Target, a bacterial ABM domain-containing protein (residues named without a prefix): MVGGLKVILVKAGHEQEFERLFGELRETMREREPGCLLYALLRSQTNSRSYIVQEQYRDQASLDAHETSEHGKIYFPKIRAVLESITVEYFDVVIS

Starting antibody Fv (heavy chain H:, light chain L:, each numbered sequentially): VH: EVQLVESGGGLVQPGGSLRLSCAASEITVSRYDMRWVRQAPGKGLEWVSDIDGDSDIYYADSVKGRFSISRDNSKNTMYLQMSDLRAEDTAVYYCARARGWSGDGFDVWGQGTTVTVSS VL: DIQMTQSPASLSASVGDRVTISCQASQDIDKALNWYQHKPGRAPKLLIFDAKLLNTGVPSRFSGSGSGTHFTLTISSLQPEDIATYYCLQGYSTPSTFGGGTKVEIK

This is the structural model for those sequences.
């Protein structure tokens, strides 16, 4: 089981567009990524342009399917276009 | 901290052959965009070859017909088969993998393997 | 093929200086421009992708700008560990092409 964390800063004025694009990606993932157990967007209570994505995948193959997905090829470039920064780290799930 | 590890470099005579390997651990080569980049002594970085997520293959003009990129998903390894080696092919060879969110940015690299083509 | 012209070829600056490196593409590449740092004996390191997005773990003193044909990499306050050669790379079309590199040294 693989956990993930994305830390995101959205370009000023693009917050609503980012949330819309993320919502579309998430709905598509619900249909096409059965190995994705969690994909949640959280907005900072103190910085409205700062977000976290919480991720969980059944196994490494499920994370690979996400990263190389056809829907990712559509949505990842669109999401990148509205970001100022992004950092990504993946983790072993120790306790769940 | 995963890693790509190149191997198979060495000293070879002009016209000779070598196969470079790029072995991945804790990350996957299958369906990812993968790349070879080289640096000759005293020169800049030069792109050599790509194999993309759909297994389409691309080469620099300087190596077309002599080099062959491939991957073996069962061994989680990418290869560069080099034939008809020339002095100009002397370089450190790096392999790299992209991530989906970085587009054409290759953010995972090996530490390189040295190929020396000399009489 | 898309040619990438990088300038200057080398520069020398003091710790704390603002450093700017240029990259010019022979045709419009939109935002498909990446910046790499390369130190002798080390793997290349991705600094910036999509012209201006900072890669994970890269210090915030690095920034990228530009689109189309003209791009810059800026180091807002040069540090000793920033001694390296910097390369731009276009990913707009195959073959991908590096700029000639910019060697940055400390005075």
């Amino acid at each position: 089981m693989v956990g993930g964390l994305k830390v995101i800063l959205v370009k000023a004025g693009h917050e609503q567009e980012f949330e819309r694009l993320f919502g579309e990606l998430r709905e598509t993932m619900r249909e096409r990524e059965p190995g994705c157990l969690l994909y949640a967007l959280l907005r900072s209570q103190t910085n409205s342009r700062s977000y976290i994505v919480q991720e969980q995948y059944r196994d490494q193959a499920s994370l690979d399917a996400h990263e190389t997905s056809e829907h990712g090829k559509i949505y990842f470039p669109k999401i990148r276009a509205v970001l100022e920064s992004i950092t990504v780290e993946y983790f072993d799930v120790v306790i769940s | 901290e995963v890693q790509l590890v190149e191997s198979g470099g060495g000293l070879v005579q002009p016209g000779g052959s070598l196969r470079l390997s790029c072995a991945a651990s804790e990350i996957t080569v299958s369906r990812y965009d993968m790349r070879w980049v080289r640096q000759a002594p005293g020169k800049g970085l030069e792109w050599v070859s790509d194999i993309d997520g759909d297994s389409d293959i691309y080469y620099a003009d300087s190596v077309k017909g002599r080099f062959s990129i491939s991957r073996d998903n069962s061994k989680n390894t990418m290869y560069l088969q080099m034939s008809d080696l020339r002095a100009e092919d002397t370089a450190v060879y790096y392999c790299a993998r992209a991530r989906g969110w970085s587009g054409d940015g290759f953010d995972v690299w090996g530490q390189g393997t040295t190929v020396t083509v000399s009489s | 093929d898309i040619q990438m012209t990088q300038s200057p070829a080398s520069l020398s600056a003091s710790v704390g200086d603002r450093v700017t490196i240029s990259c010019q593409a022979s045709q419009d590449i939109d935002k498909a421009l990446n910046w790499y740092q390369h130190k002798p004996g080390r793997a290349p390191k991705l600094l910036i992708f999509d012209a201006k997005l900072l890669n994970t773990g890269v210090p915030s003193r690095f920034s990228g700008s530009g689109s189309g044909t003209h791009f810059t990499l800026t180091i807002s306050s040069l540090q000793p560990e920033d001694i390296a050669t910097y390369y731009c790379l276009q990913g707009y079309s195959t073959p991908s092409t590096f700029g000639g590199g910019t060697k940055v040294e400390i005075k």

All structures and effects on binding described here were computed, not measured.

## Mutant 1

H:Y32S and L:T56Y were made together. H:Tyr32 in CDR-H1 had hydrogen-bonded to Asp64 and Glu67 and rested against both and Thr68, while L:Thr56 in CDR-L2 had bonded to the Val88 backbone. The mutant was expected to be a much weaker binder than the starting design. It could not be placed reliably on the target, possibly because two separate anchors had changed.

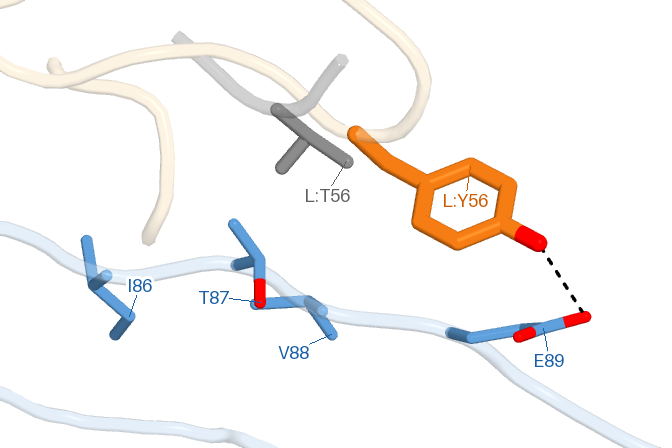
L:T56Y beside Thr87, Val88 and Glu89, with the old side chain gray, the new one orange and target residues blue. Dashes in these pictures mark polar contacts in a single prediction; the text counts only contacts that most of the models share.

## Mutant 2

H:R99I, H:G100S and H:G103I altered CDR-H3. H:Arg99 had grazed Glu67 and Val88, H:Gly100 had grazed Glu67, and H:Gly103 had no steady contact. A far weaker binder was predicted, with no dependable binding orientation. Those sparse contacts did not explain the loss, though replacing two glycines may have distorted the loop.

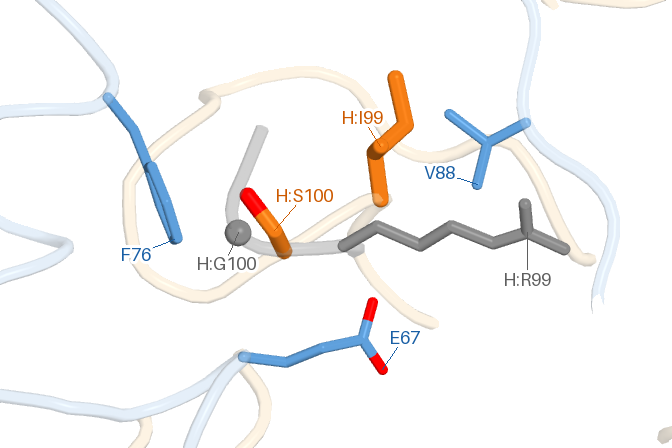
H:R99I and H:G100S near Glu67, Phe76 and Val88, overlaid on the earlier pose.

## Mutant 3

L:K52Y replaced a CDR-L2 lysine lying close to the similarly charged Lys11. This mutant was expected to be a stronger binder and became the current lead. L:Tyr52 lay against Lys11 and hydrogen-bonded to it and to the backbone of Arg80 and Leu83. The swap probably exchanged repulsion for both packing and polar contacts.

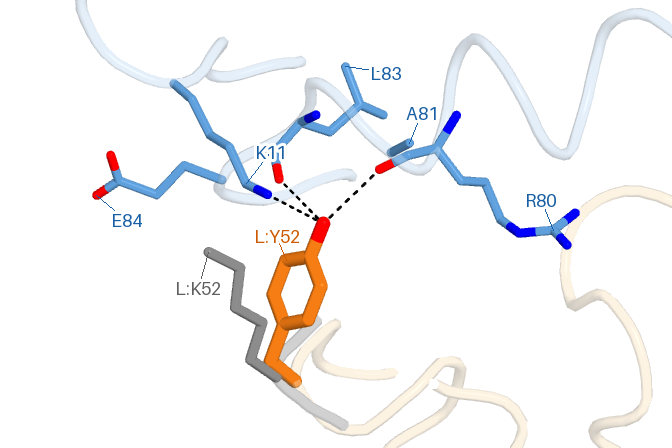
L:K52Y with Lys11, Arg80 and Leu83.

## Mutant 4

H:T28N and H:Y32R changed two CDR-H1 residues that had hydrogen-bonded to Asp64, the tyrosine also engaging Glu67 and Thr68. Predicted binding fell far below that of the current lead, and the complex was too uncertain to interpret. Although arginine complements acidic residues, it may have been a poor substitute for the flat ring.

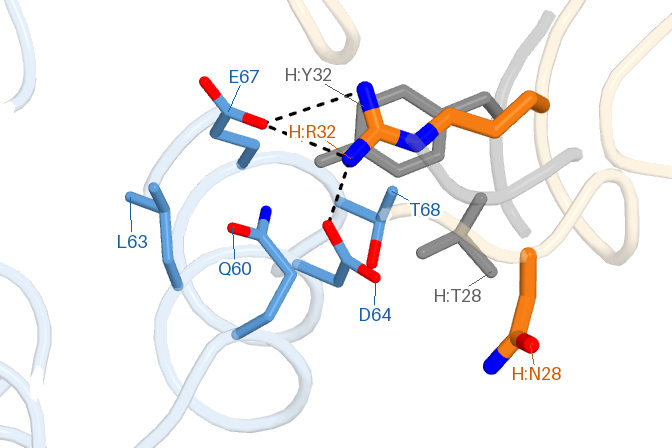
H:T28N and H:Y32R near Asp64, Glu67 and Thr68.

## Mutant 5

H:T28F, L:Y52E and L:L53V replaced, respectively, a hydrogen-bond partner of Asp64, the tyrosine beside Lys11, and a leucine resting on Arg80 and Leu83. The combination was expected to be a much weaker binder. No convincing complex emerged, so lost CDR-L2 packing remained only one possible cause.

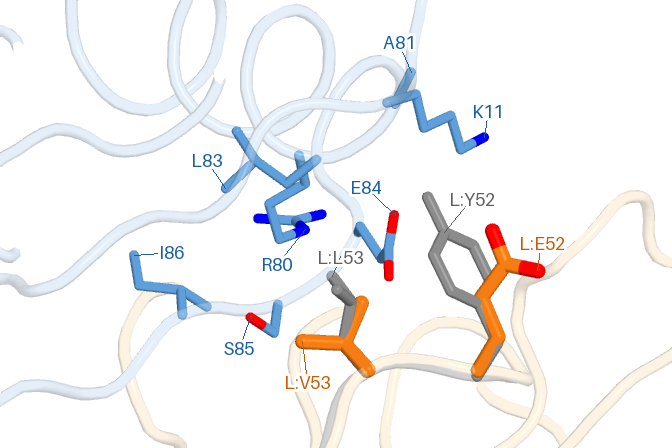
L:Y52E and L:L53V near Lys11, Arg80 and Leu83, overlaid on the earlier pose.

## Mutant 6

H:Y32N, H:S102E and L:T56L removed the tyrosine at Asp64 and Glu67, a CDR-H3 serine brushing Arg80, and the threonine bonded to Val88. The prediction was for a far weaker binder, whose placement was unresolved. As in mutant 1, two hydrogen-bonding anchors had changed, and their effects could not be separated.

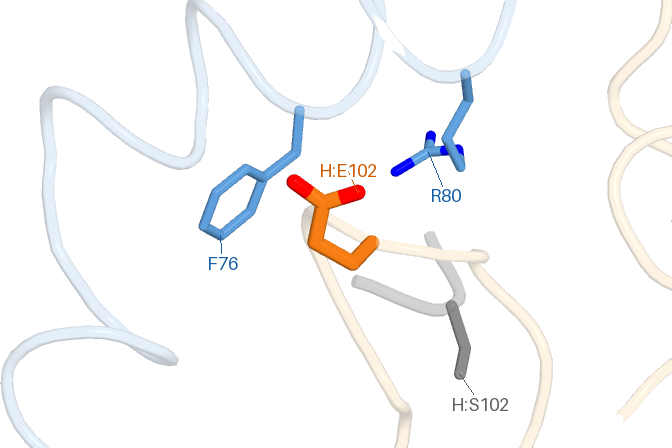
H:S102E near Phe76 and Arg80, overlaid on the earlier pose.

## Mutant 7

H:R31F, H:R99N and L:Y92E were combined. In the current lead, H:Arg31 had lain against Ala65 and Thr68, H:Arg99 had formed a salt bridge with Glu67, and L:Tyr92 in CDR-L3 had no lasting contact. Expected to be a stronger binder, this mutant became the current lead with all three swaps.

H:Phe31 covered Asp64 as well as Ala65 and Thr68. H:Asn99 touched Glu67 without the salt bridge, H:Tyr32 lost its packing against Glu67, and L:Glu92 made no steady contact. An aromatic ring plausibly suited the small helical side chains, but no swap was tested alone.

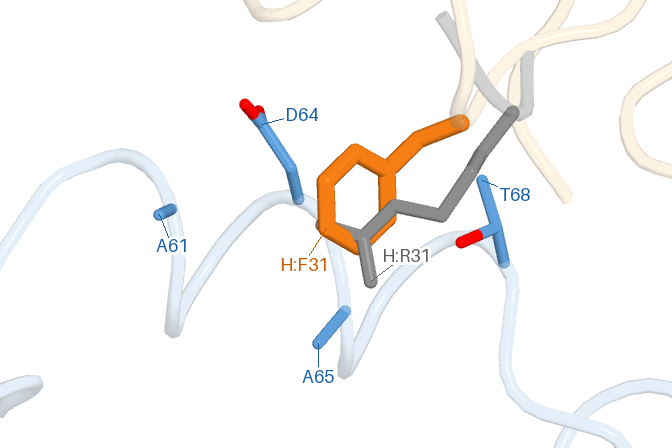
H:R31F with Ala61, Asp64, Ala65 and Thr68.

## Mutant 8

H:G100P and H:S102Y changed CDR-H3. The H:Gly100 backbone had hydrogen-bonded to Arg80 and the Glu67 backbone, whereas H:Ser102 had no stable partner. The pair yielded a stronger predicted binder and was carried forward as the current lead.

H:Pro100 lost the Glu67 bond, kept the Arg80 bond and settled against Thr68 and Lys73, while H:Tyr102 only skimmed Val88. H:Phe31 reached Ala61, H:Tyr32 regained its Glu67 packing, and H:Asn99 traded packing for a hydrogen bond to Glu67. H:Trp101 left Ile79, and H:Asp54 no longer lay close to the like-charged Glu70. Proline may have stiffened the loop in a favorable shape, although its contribution was not isolated.

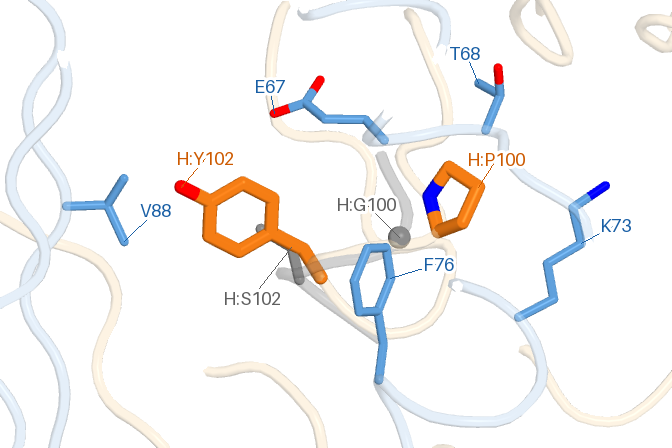
H:G100P and H:S102Y with Glu67, Thr68, Lys73 and Val88.

## Mutant 9

L:T56Y was made alone, replacing a threonine that had nestled against Thr87 and Val88 and bonded to the Val88 backbone. A much weaker binder was expected. The tyrosine touched Val88 and Glu89 and hydrogen-bonded to Glu89, but lost the backbone bond and Thr87. This strand apparently favored a short side chain holding its hydroxyl close in.

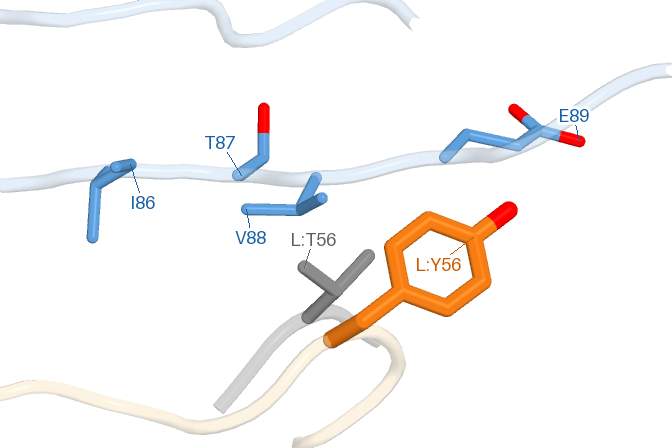
L:T56Y with Thr87, Val88 and Glu89.

## Mutant 10

L:D50N neutralized a CDR-L2 aspartate that had pressed against Arg80 and formed a salt bridge with it. The mutant was expected to be a comparable binder, and the current lead was retained. L:Asn50 still touched Arg80, while H:Phe31 lost Ala61. The charge seemed dispensable when size and polarity were preserved.

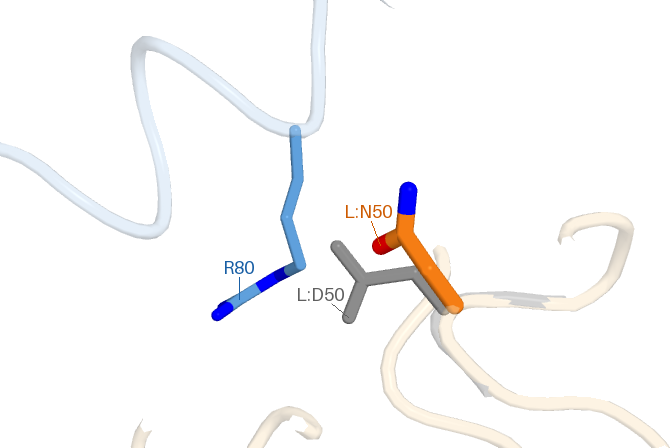
L:D50N beside Arg80.

## Mutant 11

H:F31N, L:D50F and L:L53D replaced the ring covering Ala61, Asp64, Ala65 and Thr68, the aspartate paired with Arg80, and the leucine against Arg80 and Leu83. Together they gave a far weaker predicted binder with no trustworthy orientation. Loss of nonpolar packing in both chains may have contributed.

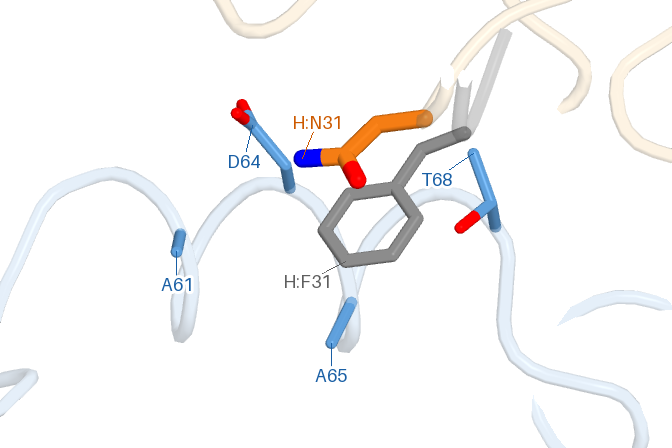
H:F31N near Ala61, Asp64, Ala65 and Thr68, overlaid on the earlier pose.

## Mutant 12

H:Y32L alone replaced the tyrosine that had contacted Asp64, Glu67 and Thr68. This swap was expected to make a much weaker binder. Leucine touched only Asp64 and formed neither hydrogen bond. H:Phe31 and H:Pro100 lost Thr68, and H:Asn99 lost its Glu67 bond, although H:Pro100 gained contact with Glu67 and H:Trp101 with Ile79. The tyrosine probably organized its neighbors as well, consistent with the earlier mutants carrying serine, arginine or asparagine here.

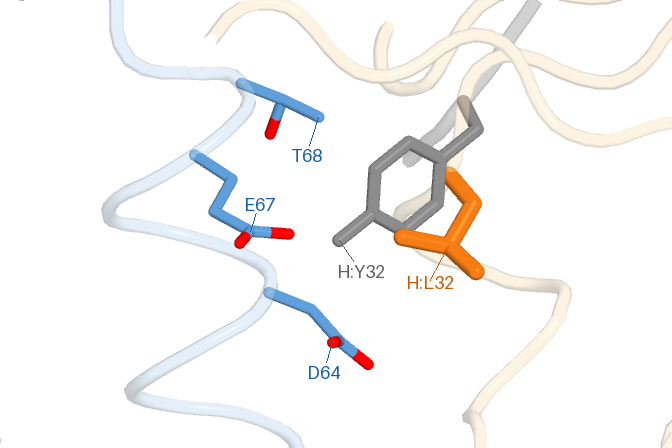
H:Y32L with Asp64, Glu67 and Thr68.

## Mutant 13

H:Y102F and L:D50L changed the tyrosine skimming Val88 and the aspartate paired with Arg80. Relative to the current lead, a far weaker binder was predicted. H:Phe102 had no steady contact, and L:Leu50 touched Arg80 without a salt bridge. H:Pro100 lost Lys73, L:Thr56 lost Thr87, and the framework residue L:Phe49 lost Arg80. Because asparagine had been tolerated, a nonpolar group beside Arg80 was a plausible but unisolated cause.

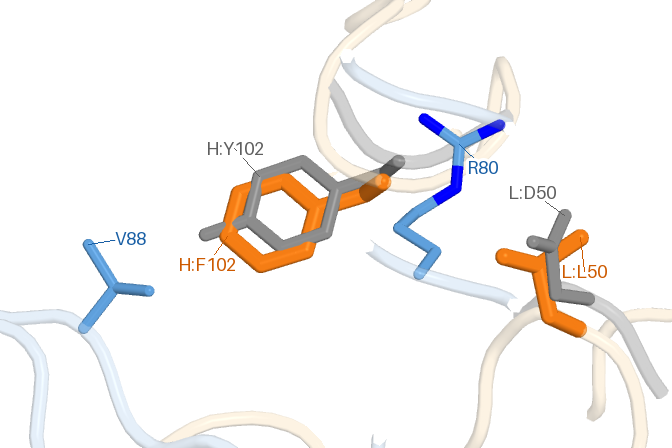
L:D50L and H:Y102F with Arg80 and Val88.

## Mutant 14

H:E26Y, L:F49Q and L:D50W replaced a CDR-H1 glutamate grazing Gln60 and two residues lying against Arg80. The result was expected to be a much weaker binder. The antibody shifted, and neither new light-chain residue held the target. The H:Tyr26 backbone bonded to Gln60, and H:Trp101 and H:Tyr102 reached Pro77, but H:Phe31 lost Thr68 and both H:Tyr32 and H:Asn99 lost their Glu67 bonds. Disruption around Arg80 may have spread across the interface.

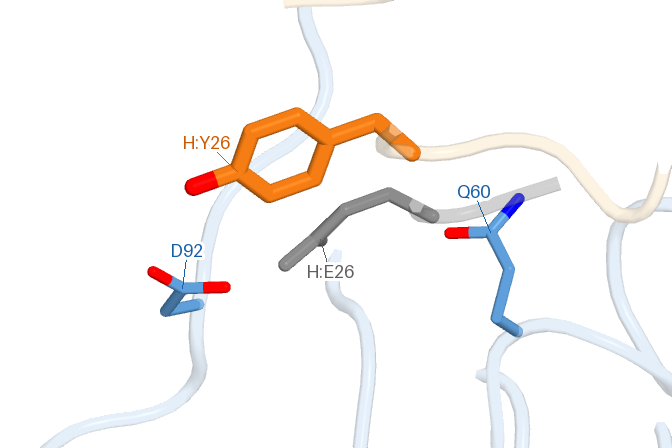
H:E26Y near Gln60 and Asp92.

## Mutant 15

H:Y102A and L:Y52F replaced the tyrosines beside Val88 and Lys11, the latter also bonded to the backbone of Arg80 and Leu83. This mutant was expected to be a weaker binder. L:Phe52 kept the Lys11 contact but, lacking a hydroxyl, lost both backbone bonds. H:Ala102 made no steady contact, and H:Pro100 and L:Thr56 lost Lys73 and Thr87, respectively. The missing hydroxyl probably mattered, though either swap could have contributed.

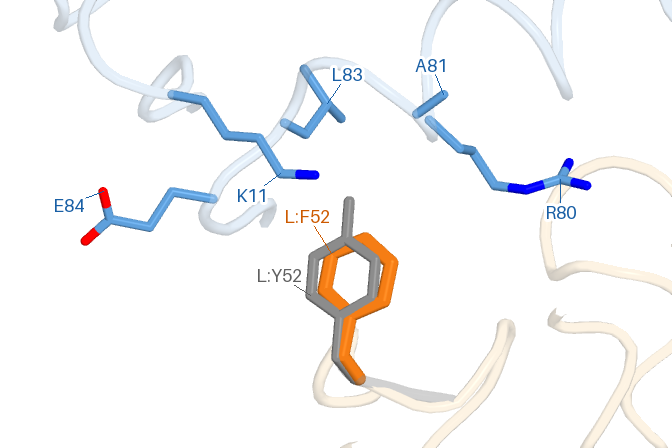
L:Y52F with Lys11, Arg80 and Leu83.

## Final design and target preferences

Mutant 8 was the best overall and was expected to be a far stronger binder than the starting design. It carried H:R31F, H:R99N, H:G100P, H:S102Y, L:K52Y and L:Y92E.

Final sequences: VH: EVQLVESGGGLVQPGGSLRLSCAASEITVSFYDMRWVRQAPGKGLEWVSDIDGDSDIYYADSVKGRFSISRDNSKNTMYLQMSDLRAEDTAVYYCARANPWYGDGFDVWGQGTTVTVSS VL: DIQMTQSPASLSASVGDRVTISCQASQDIDKALNWYQHKPGRAPKLLIFDAYLLNTGVPSRFSGSGSGTHFTLTISSLQPEDIATYYCLQGESTPSTFGGGTKVEIK

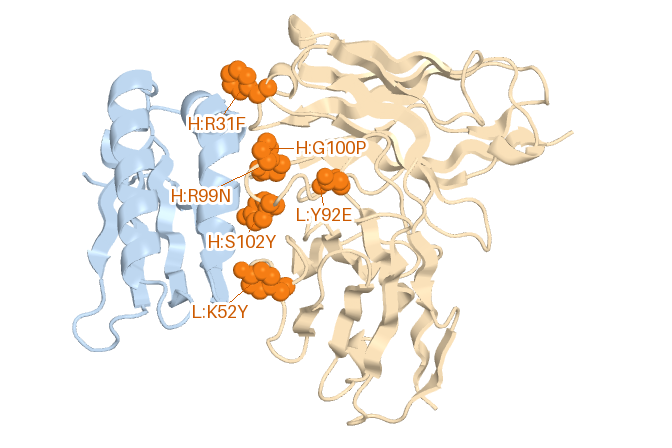
The final complex, with the target pale blue, the binder pale orange and the changed side chains as orange spheres.

Along the helix bearing Asp64, Glu67 and Thr68, the predictions favored a ring with a hydrogen-bonding tip at H:Tyr32. Nonpolar rings at H:Phe31 and H:Pro100 and a polar H:Asn99 supported it, although these arrived in combinations. H:Trp101, never varied, lay against Lys6, Phe76 and Ile86.

On the light chain, the predictions favored tyrosine at L:52 between Lys11 and the backbone of Arg80 and Leu83, a small polar aspartate or asparagine at L:50, and the compact threonine at L:56. L:Phe49 and L:Leu53 supplied nonpolar packing around Arg80. They argued against replacing H:Tyr32, placing a positive charge at L:52 or putting a large ring at L:56. Less certainly, because other swaps accompanied them, they also disfavored bulky nonpolar residues at L:50.